# Fitting a Helical Binder to a Polar Sheet

How does a small helical protein take hold of a surface that is largely comfortable in water? Our target, a DUF1876 domain-containing protein from Actinomycetes, presents strands on which histidines, acids and an arginine mingle with a few nonpolar side chains. Covering a nonpolar group usually pays, while covering a polar one costs it water that the binder may need to replace with a partner.

The target's sequence is: MSTVHTWHVTLNVFDHEDGTAAHAVLTTGDGTVEGHGHARRNPHDLEVPEIGDEVAAARALHDLGVELLKLASRDIAAVQKQDVRLQR

Our starting design is a 68-residue minibinder: SEKEKAMGKAMYKAADLFEDVLEAKGETEEVRRKKEETKEILEDAQRTFKGPVVESFARSVLSKLFPQ

This is the structural model for those sequences.
């Protein structure tokens, strides 16, 4: 039986003249997973504020993805332990 | 707005210090000082701005800097 699961990601972006930071929060029915990203302004680069926001946001989302995979790996290991203990 | 600018400044400053701590190679006195400065900034922001954005960010960062 297939179902649809809707998850929500809140992405907060904190702009500053020296750079941008971002915080991503994935909320599922079971809890939260988080990621952090940041982009420091390089004084040698042409400054476009939207680019810093995009880089920081992308890094936060990438970090969130890594954390979600870590959680999935731990859940798989836990299920395998239960299966071994329940084998007849 | 001035409130949004002040919050952004505080969050960025905390994030910048946080990243320095994460990149550091060992628990030096400078790293400990940055951890405490990050905590001070975030706790002040929690009192000043009192919202879900600040609370979520502060809890996430502080749990990583001061694990159980």
């Amino acid at each position: 039986m297939s179902t649809v699961h809707t998850w929500h990601v809140t992405l907060n972006v904190f702009d500053h003249e020296d750079g941008t930071a971002a915080h991503a929060v994935l909320t599922t029915g079971d809890g939260t997973v988080e990621g952090h990203g940041h982009a420091r302004r390089n004084p040698h680069d042409l400054e476009v504020p939207e680019i810093g926001d995009e880089v920081a946001a992308a890094r936060a989302l990438h970090d969130l993805g890594v954390e979600l995979l870590k959680l999935a790996s731990r859940d798989i290991a836990a299920v395998q332990k239960q299966d071994v203990r329940l084998q007849r | 707005s001035e409130k949004e600018k002040a919050m952004g400044k505080a969050m960025y400053k905390a994030a910048d210090l946080f990243e320095d701590v994460l990149e550091a190679k060992g628990e030096t006195e400078e790293v400990r000082r940055k951890k405490e400065e990050t905590k001070e900034i975030l706790e002040d922001a929690q009192r000043t701005f009192k919202g879900p954005v600040v609370e979520s960010f502060a809890r996430s960062v502080l749990s990583k800097l001061f694990p159980q």

However reasonable they seem, the structures and binding effects here are all computed, not measured. A script chooses the swaps, and each trial is made on the best design so far and compared with it. The binder meets the target through its first and third helices.

## The faces of the first and third helices

We begin with T38A and F57M, which the calculation neither favors nor disfavors, so we keep the starting design. Binder position 38 makes no lasting contact either way. At 57, methionine rests against the target's Phe14 and His23, as phenylalanine does, but gives up His36. The binder's Tyr12 meanwhile gains the target's His38, perhaps compensating.

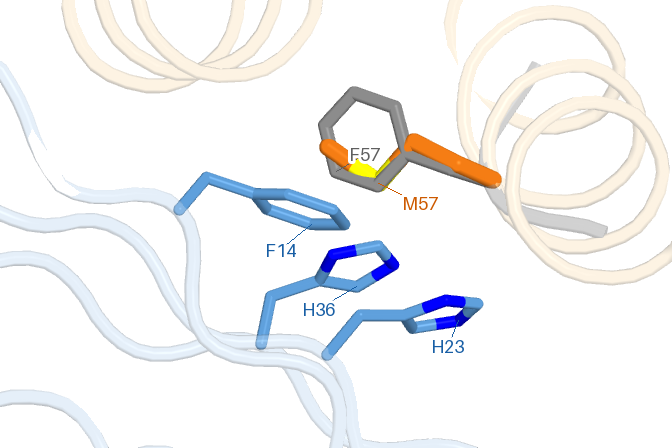
F57M is shown with the old side chain in gray, the new one in orange, and the target's Phe14, His23 and His36 in blue. Only one of the repeated predictions is pictured each time, with dashes for its possible hydrogen bonds; the text goes by what most predictions agree on, which may be fewer bonds.

Next come Y12F and D16L, and the calculation strongly disfavors them. The binder's Tyr12 lies across the target's His16, Asp18, Gly19 and Thr20, hydrogen bonding to the Asp18 backbone, while its Asp16 forms a salt bridge with the target's Arg40. Removing the hydroxyl and the charge leaves no reliably placed complex, and either loss could be responsible.

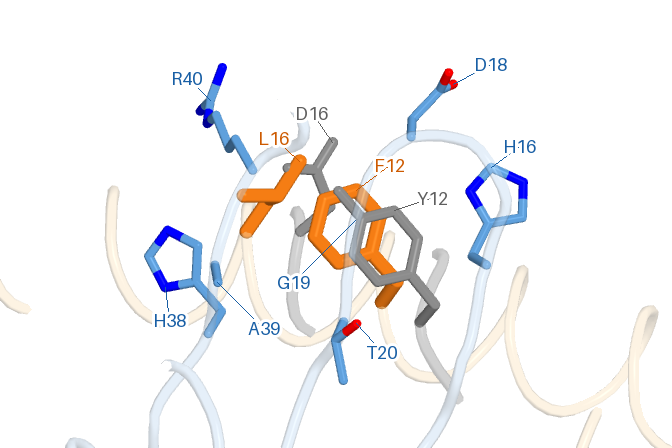
Y12F and D16L appear with target residues including His16, Asp18 and Arg40.

The pair E19S and V61N is disfavored. At binder position 19, the short serine only grazes the target's His38, where glutamate packs against it. The binder's Asn61 and Lys64 gain hydrogen bonds to the target's His36, but its Phe18 leaves that ring, and its Asp16 loses a backbone hydrogen bond to the target's Arg40. The gains apparently fail to cover the losses.

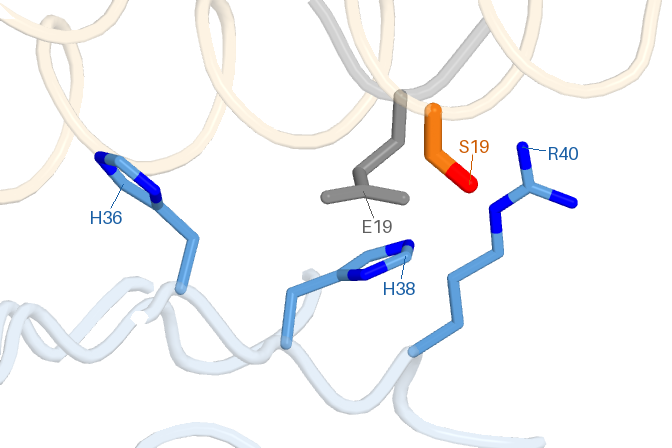
E19S is drawn beside the target's His36, His38 and Arg40.

With K13R and R59K, the calculation shows no real preference, and neither swap is kept. Both preserve a positive charge, and neither position steadily touches the target before or after.

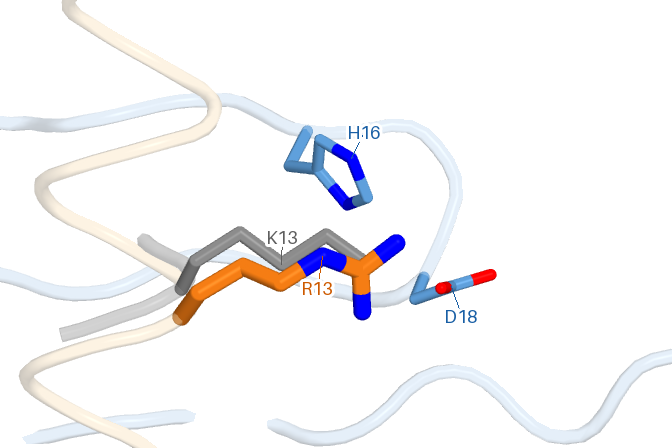
K13R is shown with the target's His16 and Asp18.

Now take V53L with S60W, a heavily disfavored combination. The binder's Val53 sits against the target's Asn12 and Phe14, and its Ser60 hydrogen bonds to the target's Glu34 and His36. Both replacements change the shape that has to fit, but without a dependable model of the new complex we cannot locate the trouble.

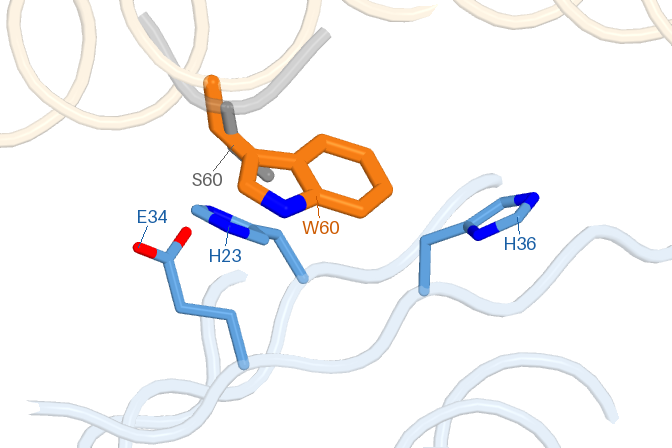
S60W appears alongside the target's His23, Glu34 and His36.

D16E and S60N together are also strongly disfavored. The chemistry looks mild, since an acid stays an acid and a polar group stays polar. Yet the binder can no longer be placed with confidence. Longer side chains might upset the bonds to the target's Arg40, Glu34 or His36, though this trial cannot separate those possibilities.

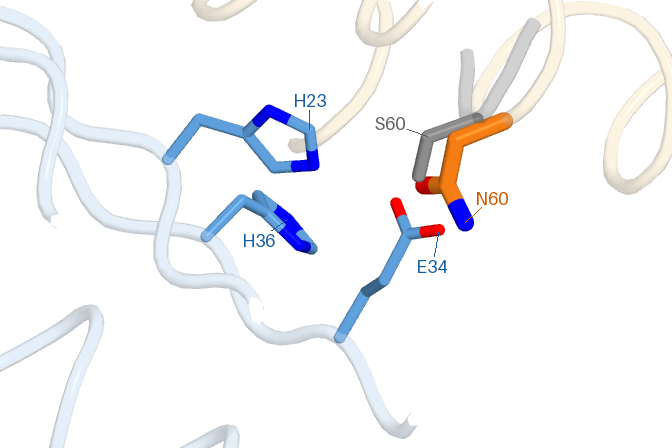
S60N is drawn with the target's His23, Glu34 and His36.

Swapping in E19Q and V53E gives a design that is favored by the calculation and becomes the best design so far. The binder's Gln19 still meets the target's His38, and its Glu53 still meets the target's Asn12 and Phe14. The target's Arg40 gains packing from the binder's Tyr12 and loses the backbone hydrogen bond from its Asp16. Glutamate may suit a spot shared by an amide and a ring, but the contacts do not reveal which swap helps.

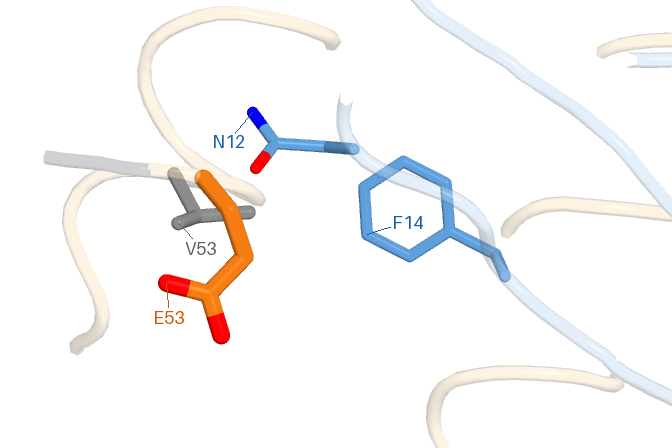
V53E is shown beside the target's Asn12 and Phe14.

## The turn and the strands beside it

On this new background, M7R with Y12P is strongly disfavored. Binder position 7 loses its faint touch on the target's Phe14. Proline keeps only the target's Gly19 and Thr20 from tyrosine's broad footprint, and the binder shifts, its Asp16 and Gln19 letting go of the target's His38. Proline also lacks the backbone hydrogen that helices use, so it may distort the first helix.

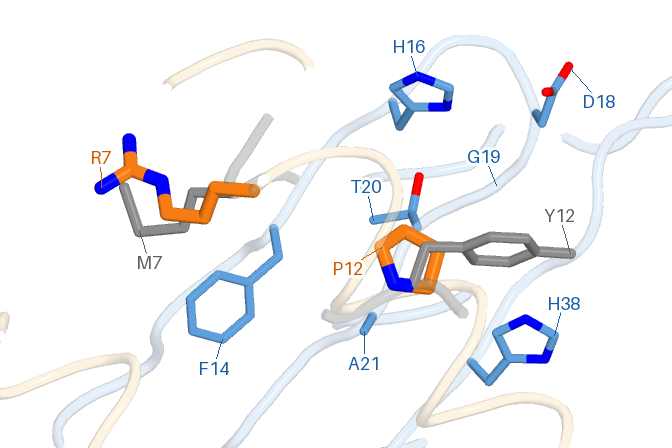
Y12P and M7R appear with target residues including Phe14, Asp18, Gly19, Thr20 and His38.

What about S56R and S60F? The calculation is essentially indifferent, so they are left behind. The binder's Arg56 settles on the target's His23 and Val25, which serine only brushes. Its Phe60 trades hydrogen bonds for packing over the target's His23, Glu34, Gly35 and His36. That last histidine loses the binder's Phe57 but gains a hydrogen bond from its Gln19, and the binder's Lys64 forms a salt bridge with the target's Glu67. A busier interface need not be a better one.

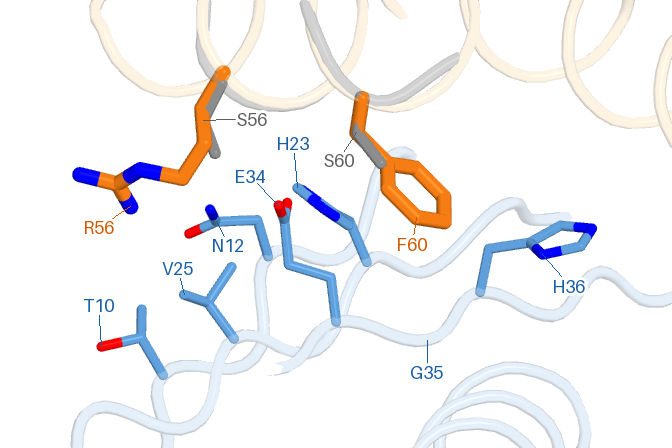
S60F and S56R are drawn with target residues including His23, Val25, Glu34 and His36.

The calculation heavily disfavors D16Y with F57I and offers no trustworthy arrangement of the complex. Tyrosine cannot reproduce aspartate's salt bridge to the target's Arg40, and branched isoleucine may fit poorly where phenylalanine spans the target's Phe14, His23 and His36. Either could contribute.

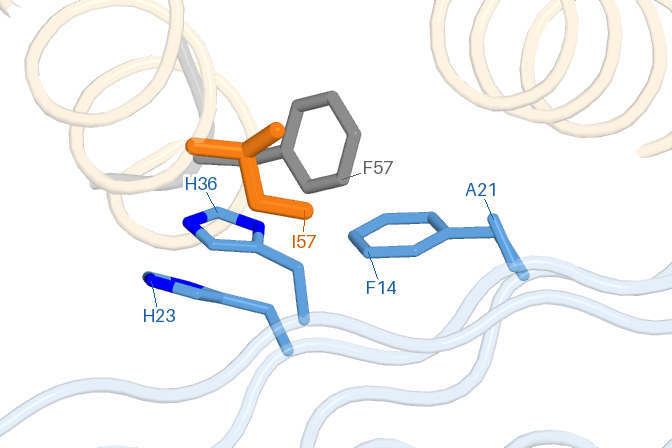
F57I is shown with the target's Phe14, Ala21, His23 and His36.

D16Q with E53L is likewise strongly disfavored, and the binder's placement is again uncertain. One swap removes a charge facing the target's Arg40, and the other removes one beside its Asn12 and Phe14. Both neutral residues at binder position 16 and leucine at 53 have appeared in earlier setbacks, so suspicion is shared.

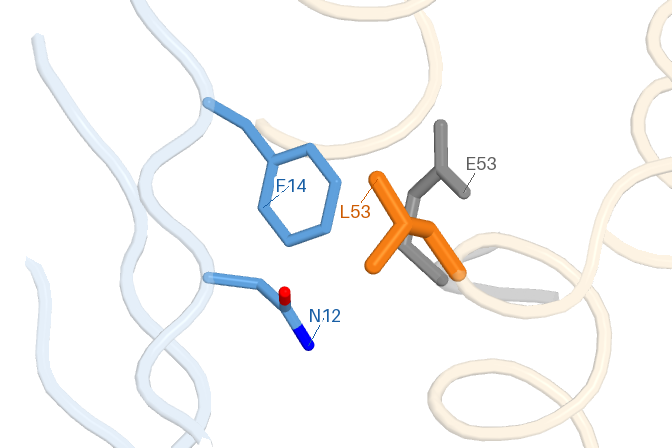
E53L appears beside the target's Asn12 and Phe14.

Now D16E comes with F57M, and the pair is favored, giving us a new best design so far. The contacts do not explain why. The binder's Glu16 only skims the target's His38 and Arg40, and its Met57 keeps the target's Phe14 and His23 without His36. The binder also loses Tyr12's hydrogen bond to the target's Asp18 and Asp20's salt bridge to the target's Arg40. We have met both swaps in other company with other outcomes, a warning against judging one swap by its pair.

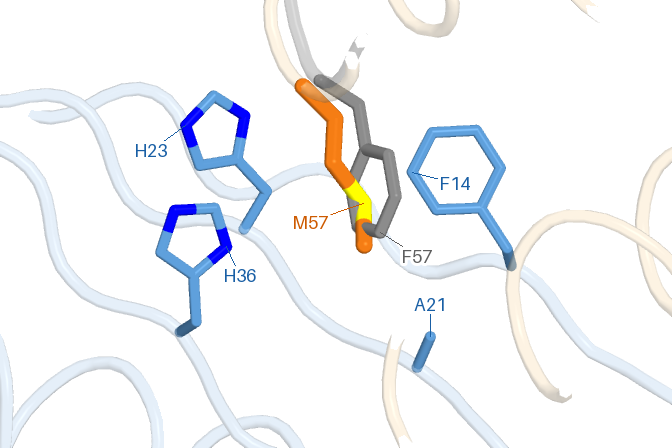
F57M is drawn among the target's Phe14, Ala21, His23 and His36.

## Around the target's Phe14 and His36

G8N and E30D are favored by the calculation, and both join the best design so far. Glycine at binder position 8 hardly reaches the target, whereas asparagine packs against the target's Phe14 and Asp15 and hydrogen bonds to the Asp15 backbone. The binder's Tyr12 does slip off the target's His16. Since binder position 30 has no steady contact, Asn8 is the likelier contributor, although it is not tested alone.

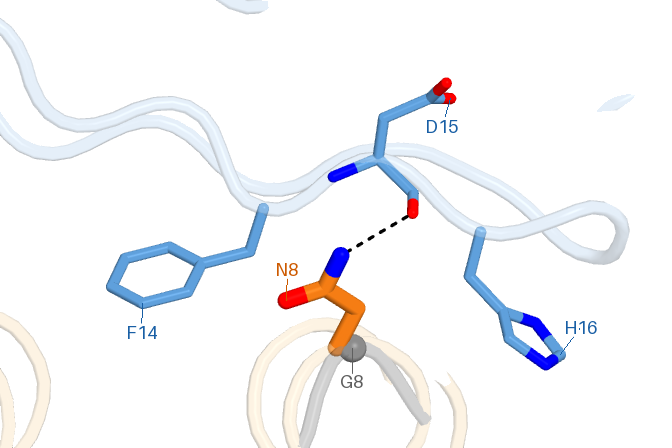
G8N is shown with the target's Phe14, Asp15 and His16.

For F18L with K64S, the result is strongly disfavored. Leucine still lies against the target's His36, while serine loses lysine's light touch on the target's Glu34 and Glu67. Such modest changes hardly account for so large a drop. Perhaps the histidine prefers an aromatic neighbor, or a positive charge near those acids matters even at a distance.

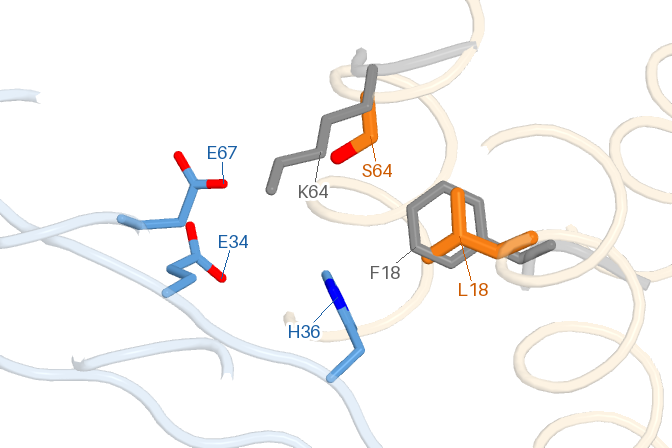
K64S and F18L appear with the target's Glu34, His36 and Glu67.

E40R and V61I come out about even and are not carried forward. Binder position 40, on the second helix, has no stable contact in either form. The binder's Ile61 makes fuller contact with the target's His36, and its Met7 settles onto the target's Phe14, without a clear gain in predicted binding.

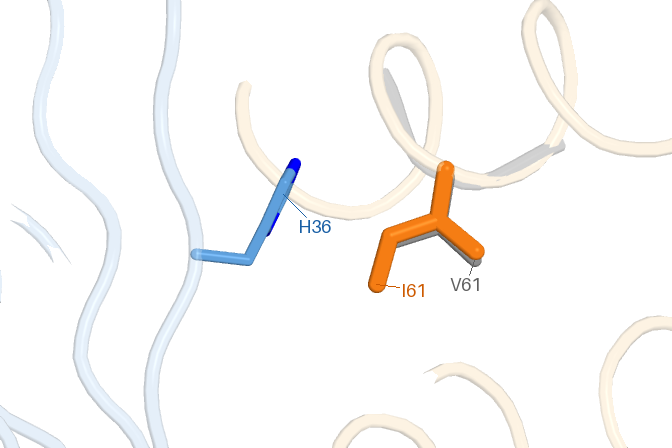
V61I is drawn beside the target's His36.

With K9T and E53T, the design is disfavored. Both threonines retain their target partners, His16 for the first and Asn12 and Phe14 for the second. Elsewhere, the binder's Tyr12 regains the target's His16 and the Asp18 backbone but leaves Arg40, and the binder's Glu16 comes off the target's His38. The cost may lie in that rearrangement or in the lost charges.

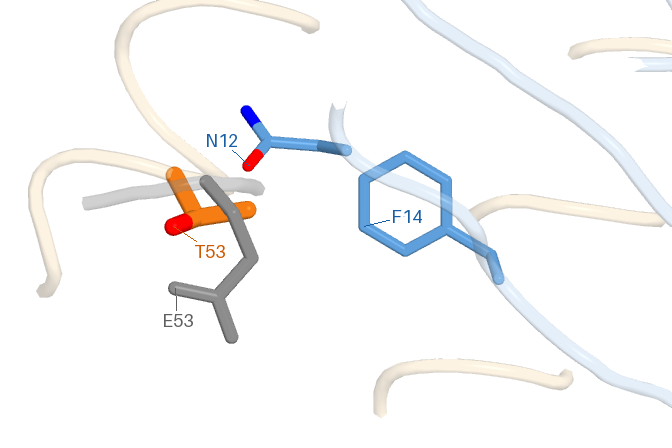
E53T is shown with the target's Asn12 and Phe14.

M11L and E53G are also disfavored by the calculation. Leucine maintains methionine's contact with the target's Phe14, but glycine scarcely reaches the target's Asn12 and Phe14. Losing that side chain, along with glycine's tendency to loosen helices, is a plausible cause, though leucine may share the blame.

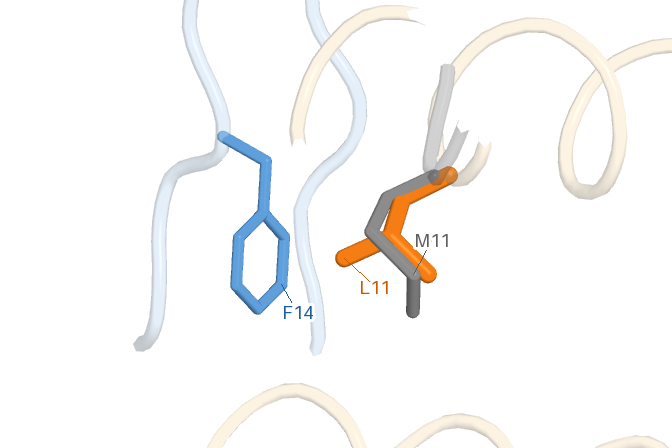
M11L appears beside the target's Phe14.

## The whole interface

The best design overall carries G8N, D16E, E19Q, E30D, V53E and F57M. The calculation favors it greatly over the start, and its interface is predicted with confidence.

Its sequence is: SEKEKAMNKAMYKAAELFQDVLEAKGETEDVRRKKEETKEILEDAQRTFKGPEVESMARSVLSKLFPQ

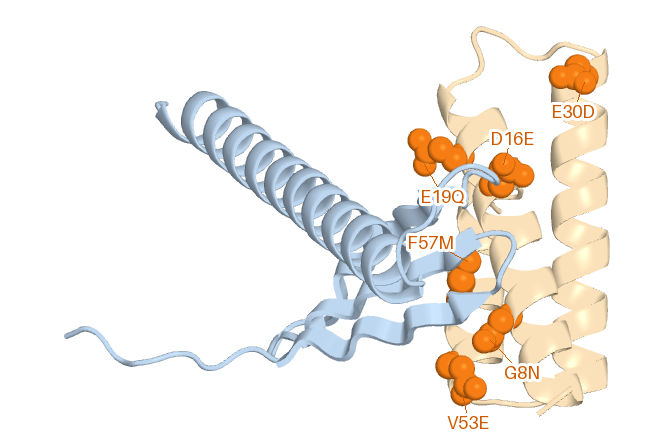
The final complex is shown with the target in pale blue, the binder in pale orange, and side chains that differ from the start as orange spheres.

So what does this target want? On the binder's first helix, the predictions favor a design with asparagine at 8, reaching the target's Asp15 backbone, and tyrosine at 12, spanning the target's Asp18 turn and Arg40. They favor an acid at 16, where glutamate in the final model packs against the target's His38 and forms a salt bridge with its Arg40. The binder's Lys9, Met11, Ala15, Phe18 and Gln19 complete this face, meeting the target's His16, Phe14, Ala21, His36 and His38, respectively.

On the third helix, the favored combination has glutamate at 53 beside the target's Asn12 and Phe14, and flexible, nonpolar methionine at 57 over the target's Phe14 and His23. Serine at 60 hydrogen bonds to the target's Glu34 and His36, although phenylalanine is tolerated there alongside S56R.

The predictions argue against binders that give up Tyr12, neutralize position 16, shorten 19 to serine, or replace Phe18 and Lys64 together. They also discourage leucine, threonine or glycine at 53, isoleucine at 57, and tryptophan or asparagine at 60. Because every swap comes with a partner, these preferences belong to combinations. Taken together, they favor a binder that covers the target's rings while offering polar partners to the charges and backbone around them.